# Side-chain replacements in a nanobody against plasmid maintenance system killer

The target was the plasmid maintenance system killer protein from Pseudomonadota.

Target sequence: MIISTRGKLAAGAIQDRYGKRFPSDLIKRTRAMLSALDAAVVLEDLRFPPGNHLEALSGNRAGQHSVRLNGQWRICFIWTDQGPAEVEIIDYH

Starting nanobody binder, numbered sequentially: QLQLVESGGGLVQAGGSMRLSCAASRNIIDYIVGWHRQAPGKQRELVAKIIGDRTAYADSVKGRFTISRDNTKNTVYLQMNSLKVEDTAVYYCAAKLVTGLRYYWGQGTQVTVSS

Modelled complex:
């Protein structure tokens, strides 16, 4: 279960609500990835399929992981025993 | 729409065991089902979840609690062993379609662990 979000994009998306500013071509992929985050038993579940590009982040985001929505956009999160926390949809060019 | 009903709660002494049941109003094979708990003055927390044959547990209950599922009875169980006073809470069953984001919740069952 996703236990918290960061930013308005993620807060809306977990309620299946997408504002006019949300990239419309990402809605289907975002819905699928959020469902997969909710369904993950262990962090390694998110490594498949390989197109997810599960990565541990560094620097200012050390302790977070990310998965790709496309070549530009990512979902970032902290993995906890309670579920994914601080889930954030960001432009990660 | 999915309805969930918890049962099996009550009073138990520390070190004891108890089994909770969550009966679903329909087939739950395509659902993630979990047990959550809320102690007085605390936020609701995940205890355990099951998806297919796979399970996950909160660190506070690992090795003591076991979640299981009987799809023929549309029921999920929580076996609680080596109970502690800190396990005292209202226990809720929750379920979500694997492909969805909406959670359905039961009414809860009280578990009280006395020393």
């Amino acid at each position: 279960m996703i236990i918290s979000t960061r930013g308005k994009l993620a807060a809306g998306a977990i309620q299946d609500r997408y504002g006019k500013r949300f990239p419309s071509d990402l809605i289907k992929r975002t819905r699928a990835m959020l469902s997969a985050l909710d369904a993950a038993v262990v962090l390694e579940d998110l490594r498949f399929p390989p197109g997810n590009h599960l990565e541990a982040l560094s620097g200012n985001r050390a302790g977070q992981h990310s998965v790709r929505l496309n070549g530009q956009w990512r979902i970032c999160f902290i993995w906890t025993d309670q579920g994914p926390a601080e889930v954030e949809i960001i432009d990660y060019h | 729409q999915l309805q969930l009903v918890e049962s099996g709660g009550g009073l138990v002494q520390a070190g004891g065991s108890m089994r909770l049941s969550c009966a679903a109003s329909r087939n739950i094979i395509d659902y993630i089902v979990g047990w959550h708990r809320q102690a007085p003055g605390k936020q609701r927390e995940l205890v355990a979840k099951i998806i297919g044959d796979r399970t996950a547990y909160a660190d506070s209950v690992k090795g003591r609690f076991t979640i299981s599922r009987d799809n023929t009875k549309n029921t999920v169980y929580l076996q609680m062993n080596s109970l502690k006073v800190e396990d005292t809470a209202v226990y809720y069953c929750a379920a979500k379609l694997v492909t969805g984001l909406r959670y359905y919740w039961g009414q809860g069952t009280q578990v009280t662990v006395s020393s």

All structures and effects on binding described here were computed, not measured in a laboratory.

## Step 1: L101R

Binder L101, in the CDR3 loop, rested against target I14 and L34 and was replaced with arginine. Computationally, the binder carrying L101R bound far less favorably than the starting design, which remained the running best. The variant could not be placed reliably on the target. A plausible reason was the cost of burying a charge beside hydrophobic side chains.

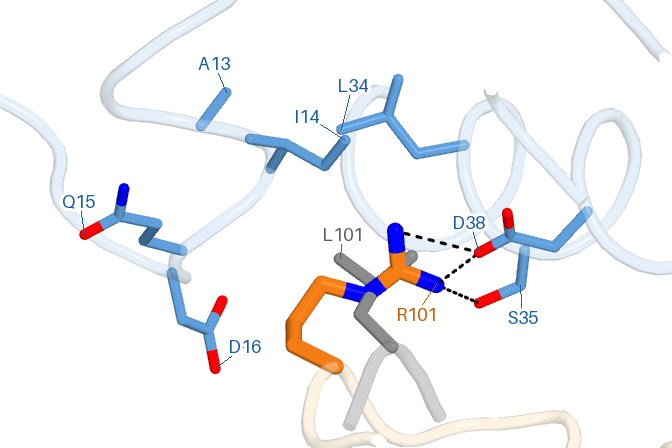
Binder L101R near target I14, L34 and D38, with the old side chain gray, the new one orange and target residues blue. Only one of the repeated predictions is pictured each time, with dashes for its possible hydrogen bonds; only those that persist from model to model count as bonds in the text.

## Step 2: L101F

The same binder leucine, lying against target I14 and L34, became phenylalanine. L101F had essentially no predicted effect on binding and was not kept. The ring met target R31 and L34, while binder T99 lost its backbone hydrogen bond to target S35. The gains and losses may have cancelled.

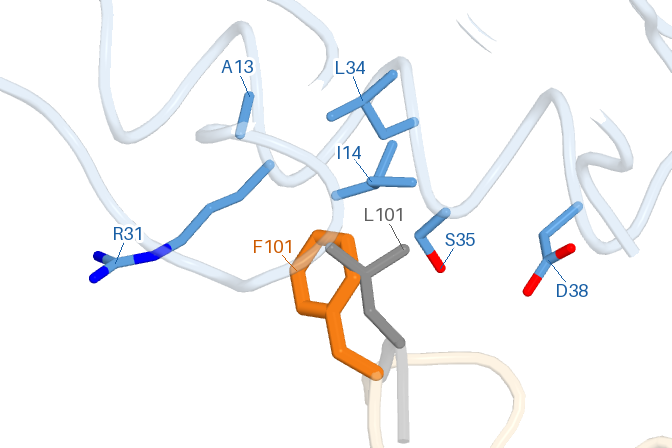
Binder L101F near target I14, R31, L34 and S35.

## Step 3: I32V

Binder I32, in CDR1, touched target A39 and was shortened to valine. With I32V, the modelled association seemed to improve, and this variant became the running best. Valine kept the A39 contact, and binder L101 now also reached target D38. Removing one carbon may have let the neighboring loop settle better against the target helix.

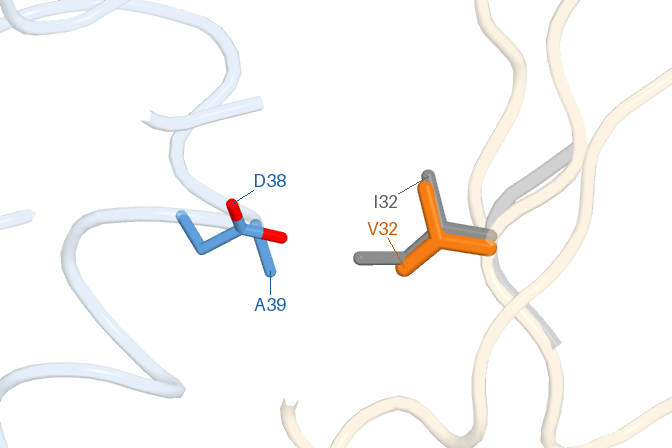
Binder I32V beside target D38 and A39.

## Step 4: A58K

Binder A58, in CDR2, only grazed target D81 and Q82 and was changed to lysine. A58K amounted to a predicted downgrade to binding and was dropped. Lysine remained just as peripheral and formed no salt bridge with D81, so the contacts did not explain the decline.

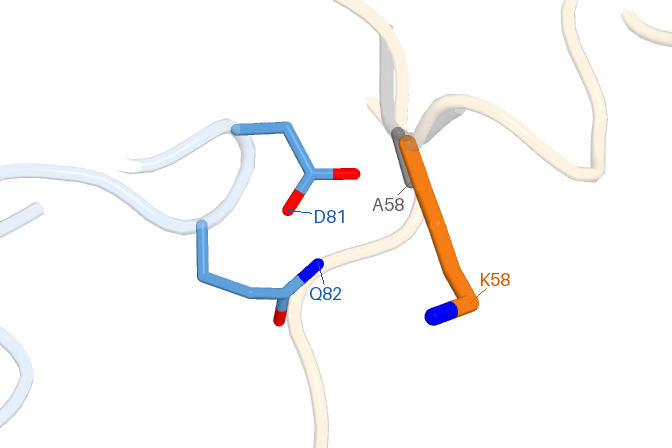
Binder A58K beside target D81 and Q82.

## Step 5: L101F in the V32 background

Binder L101, now touching target I14, L34, S35 and D38, was again replaced with phenylalanine. The variant's predicted affinity was higher than that of the running best, and F101 was carried forward.

The ring lay against target L34 and S35. Elsewhere, binder V98 gained contact with target A39, binder A56 met target V41, and binder R54 shifted its packing from target V41 to D45. The same replacement had been neutral alongside I32, suggesting that V32 and F101 together allowed a better fit across the interface.

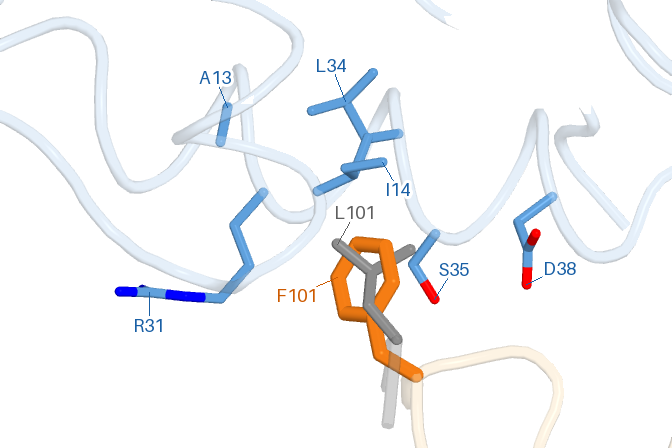
Binder L101F near target I14, L34, S35 and D38.

## Step 6: I51F and Y57H

Two CDR2 replacements came together: I51F, where the binder had leaned on target V41, and Y57H, where it had brushed target D81. The computed verdict was improved binding, and both entered the running best.

F51 made only slight contact with V41, and H57 had no stable partner, but binder R54 regained its packing against V41. The benefit may therefore have been indirect, and it could not be assigned to either replacement alone.

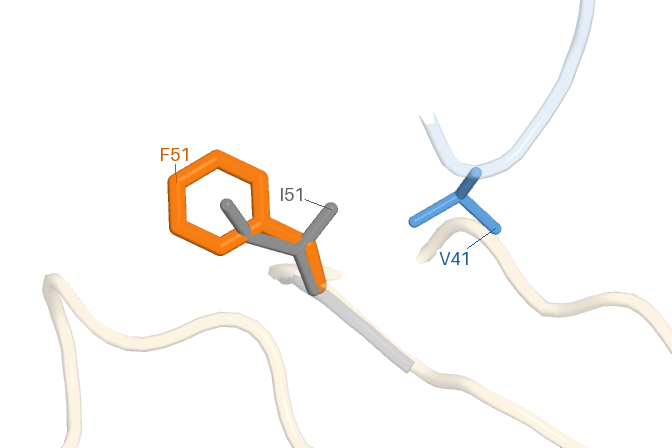
Binder I51F beside target V41.

## Step 7: A56M and K96Y

This step combined A56M and K96Y. Binder A56 had touched target V41. Binder K96 had lain against target D38 and A39, forming a salt bridge with D38 and a hydrogen bond to the S35 backbone. Computationally, the double variant bound far less favorably than the running best and was discarded.

No dependable binding geometry emerged. Loss of the charge pair or crowding by either larger side chain could have been responsible.

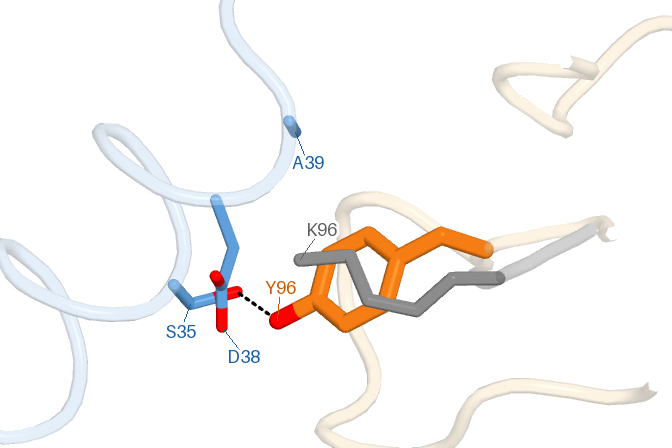
Binder K96Y near target S35, D38 and A39.

## Step 8: Y103A

Binder Y103, which contacted target M1 and D38 and hydrogen-bonded to D38, was cut back to alanine. The predicted effect on binding was unfavorable, so tyrosine stayed.

Alanine scarcely reached M1. Binder K96 and T99 lost their hydrogen bonds to target S35, although binder F101 gained contact with D38. The large ring probably both engaged the target and helped position the rest of CDR3.

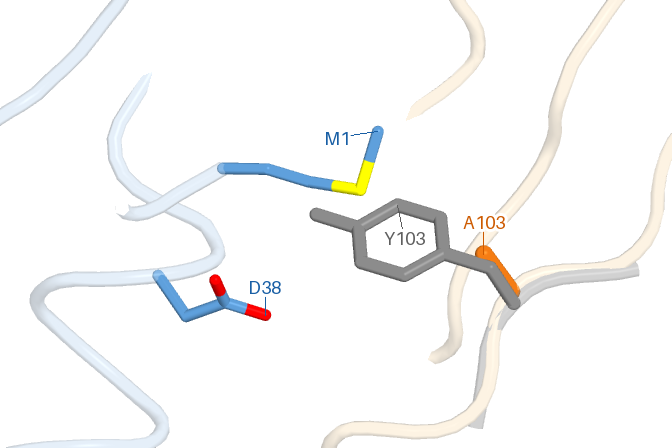
Binder Y103A beside target M1 and D38.

## Step 9: F101L

Binder F101, seated against target L34 and S35, was returned to leucine. With F101L, the modelled association seemed to deteriorate, and the running best kept phenylalanine. Leucine touched target S35 and D38 but not L34. As in step 5, the ring appeared to fit better than leucine once binder V32 was present.

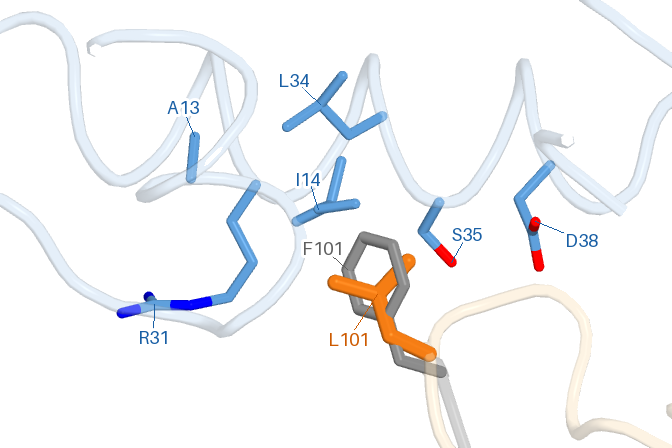
Binder F101L near target L34, S35 and D38.

## Step 10: T55Q and A56L

Binder T55, at the fringe of target V41 and V42, became glutamine, while binder A56, against V41, became leucine. The pair was a predicted downgrade to binding and was not retained.

Q55 stayed at the fringe and L56 still touched V41, leaving no clear explanation in the contacts. Position 56 may have had little room, but both here and in step 7 its enlargement came with a second replacement.

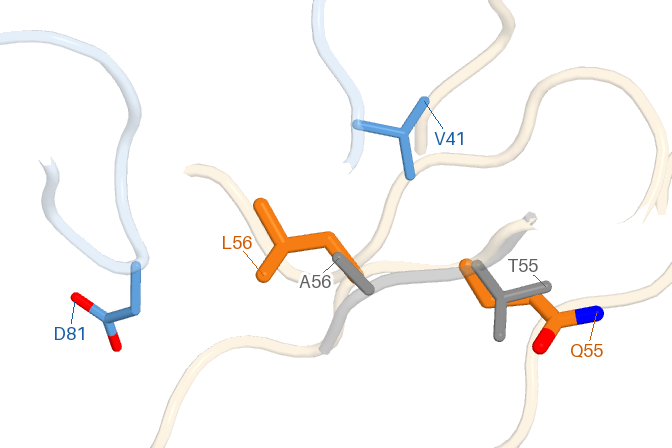
Binder T55Q and A56L with target V41 and D81.

## Step 11: G100Y

Binder G100, whose backbone hydrogen-bonded to target S35, was replaced with tyrosine. The variant's expected affinity was lower than that of the running best, so glycine remained.

Y100 only skimmed S35, and the backbone bonds from binder positions 99 and 100 both disappeared. New contacts from binder F101 to target I14 and D38 did not compensate. Glycine permits backbone angles that other residues disfavor, and the loop may have needed that freedom.

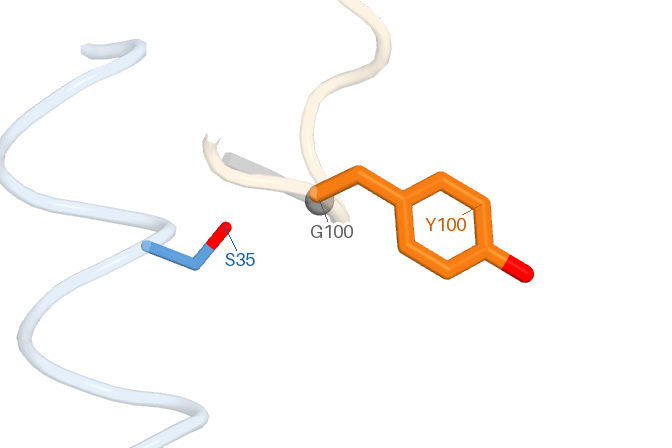
Binder G100Y beside target S35.

## Step 12: F101G and Y103W

F101G removed the binder ring that touched target L34 and S35, while Y103W enlarged the one that engaged target M1 and D38. The computed verdict was roughly steady binding, and the running best did not change.

G101 had no lasting contact, whereas W103 preserved the packing and the hydrogen bond to D38. Binder K96, V98 and T99 lost their hydrogen bonds to S35. Tryptophan may have offset these losses, but neither replacement was tested alone.

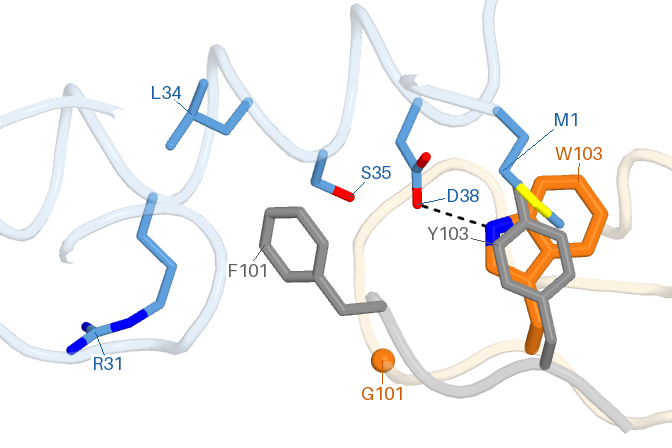
Binder F101G and Y103W with target M1, L34, S35 and D38.

## Step 13: K96V and T99N

Binder K96, which paired with target D38 and also engaged S35 and A39, became valine. Binder T99, bonded through its backbone to S35, became asparagine. Computationally, this binder bound less favorably than the running best and was set aside.

N99 kept the backbone bond, but V96 made no consistent contact. Binder V98 also left A39, while binder F101 picked up D38. Loss of the lysine's interactions seemed the likelier cause, though this step did not isolate it.

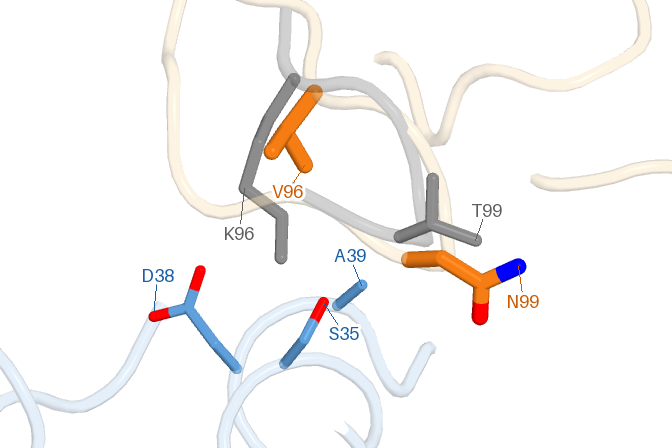
Binder K96V and T99N near target S35, D38 and A39.

## Step 14: A58R

Binder A58, still only marginally in contact with target D81 and Q82, became arginine. The predicted effect on binding was unfavorable, and alanine was retained. Like lysine, arginine hardly engaged either residue, and the contacts revealed no cause for the loss. A nearby acidic residue evidently did not guarantee a salt bridge.

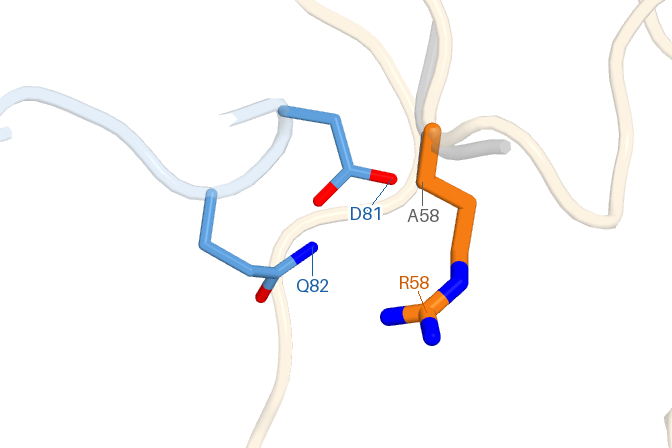
Binder A58R beside target D81 and Q82.

## Step 15: T55A

Binder T55, which lightly brushed target V41 and V42, was reduced to alanine. With T55A, the modelled association seemed to hold, and the running best was left as it was. Alanine made similarly faint contact, suggesting that the threonine's hydroxyl and methyl groups contributed little.

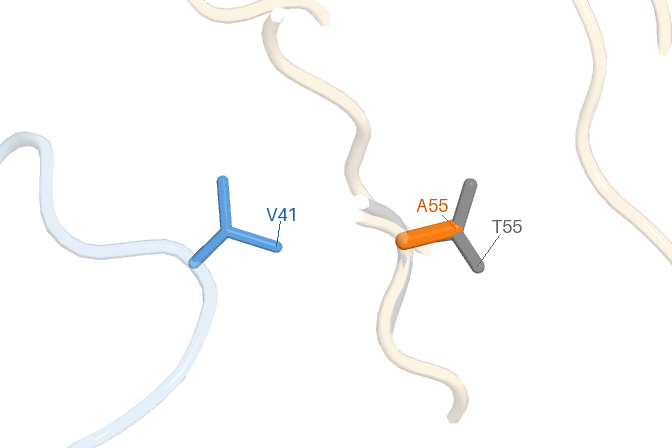
Binder T55A beside target V41.

## Step 16: F51V and F101L

Binder F51, which grazed target V41, became valine, and binder F101, against target L34 and S35, became leucine. Together they were a predicted downgrade to binding, and both phenylalanines stayed.

V51 settled against V41, L101 touched target I14, L34, S35 and D38, and binder K49 gained a hydrogen bond to the D38 backbone. However, binder R54 and A56 lost packing against target D45 and V41, respectively, and binder V98 lost its bond to S35. These losses may have outweighed the gains. F101L alone had been unfavorable, so the role of F51V remained uncertain.

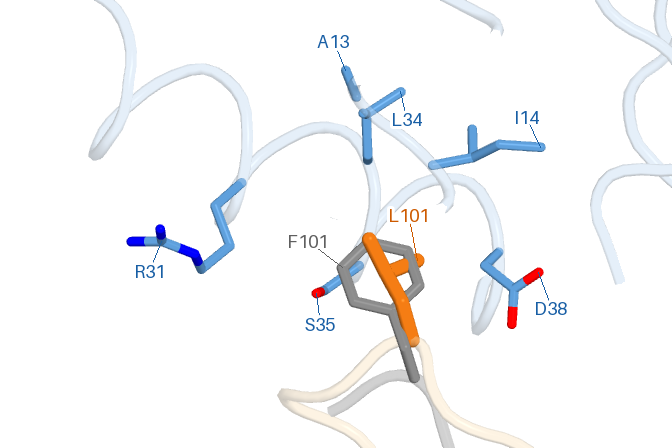
Binder F101L near target I14, L34, S35 and D38.

## Step 17: Y103S

Binder Y103, lying against target M1 and hydrogen-bonded to target D38, became serine. Predicted affinity was lower than for the running best, and the replacement was rejected.

Serine hardly reached M1. Binder K96 and T99 lost their bonds to target S35, and binder V98 left target A39, although binder F101 gained D38. A hydroxyl group apparently could not substitute for the reach and surface of an aromatic ring.

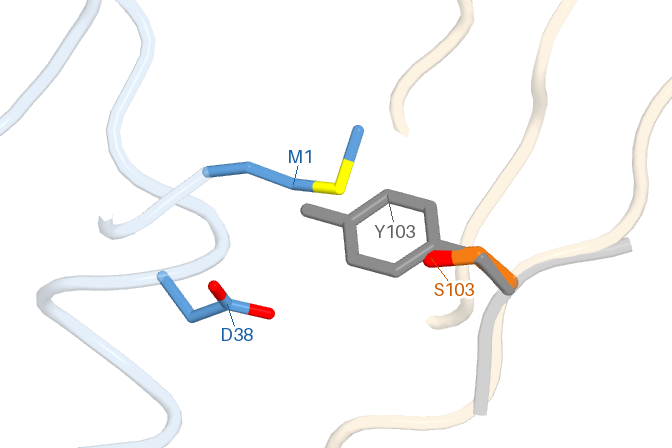
Binder Y103S beside target M1 and D38.

## The design carrying I32V, I51F, Y57H and L101F

The best design overall arose in step 6 and was predicted to bind far better than the start, with a confidently modelled interface.

Final sequence: QLQLVESGGGLVQAGGSMRLSCAASRNIIDYVVGWHRQAPGKQRELVAKIFGDRTAHADSVKGRFTISRDNTKNTVYLQMNSLKVEDTAVYYCAAKLVTGFRYYWGQGTQVTVSS

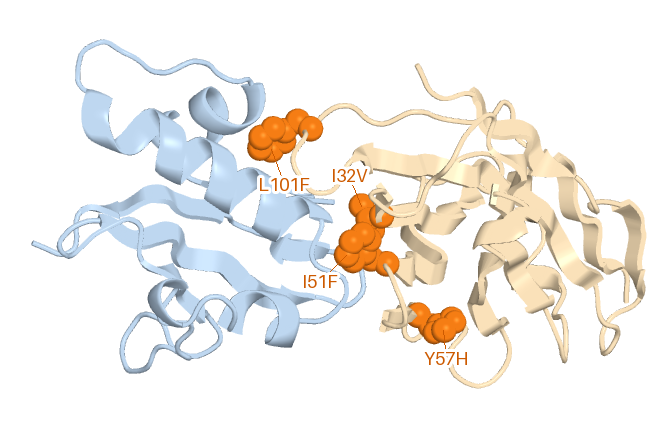
The whole final complex, with the target pale blue, the binder pale orange and the side chains that differ from the start as orange spheres.

The predictions favored a binder whose CDR3 gripped the target helix from L34 to A39. Binder K96 supplied a positive charge for target D38, and the backbone of binder residues 98 to 100 hydrogen-bonded to target S35, with glycine preferred over tyrosine at 100. Binder position 103 called for a large aromatic side chain able to cover target M1 and donate a hydrogen bond to D38. Phenylalanine surpassed leucine at binder position 101 when valine occupied 32, although glycine was tolerated there alongside W103.

Around this core, binder K49, R54 and A56 surrounded target V41, and R54 paired with target D45. Binder L46, D59 and W105 met target Q82, D81 and M1, respectively. Apart from A56, these positions were never varied. Binder F51 and H57 were favored as a pair despite little direct contact.

The predictions argued against arginine at binder position 101, long basic side chains at 58 and small ones at 103. On the weaker evidence of paired replacements, they also disfavored giving up K96 or enlarging A56.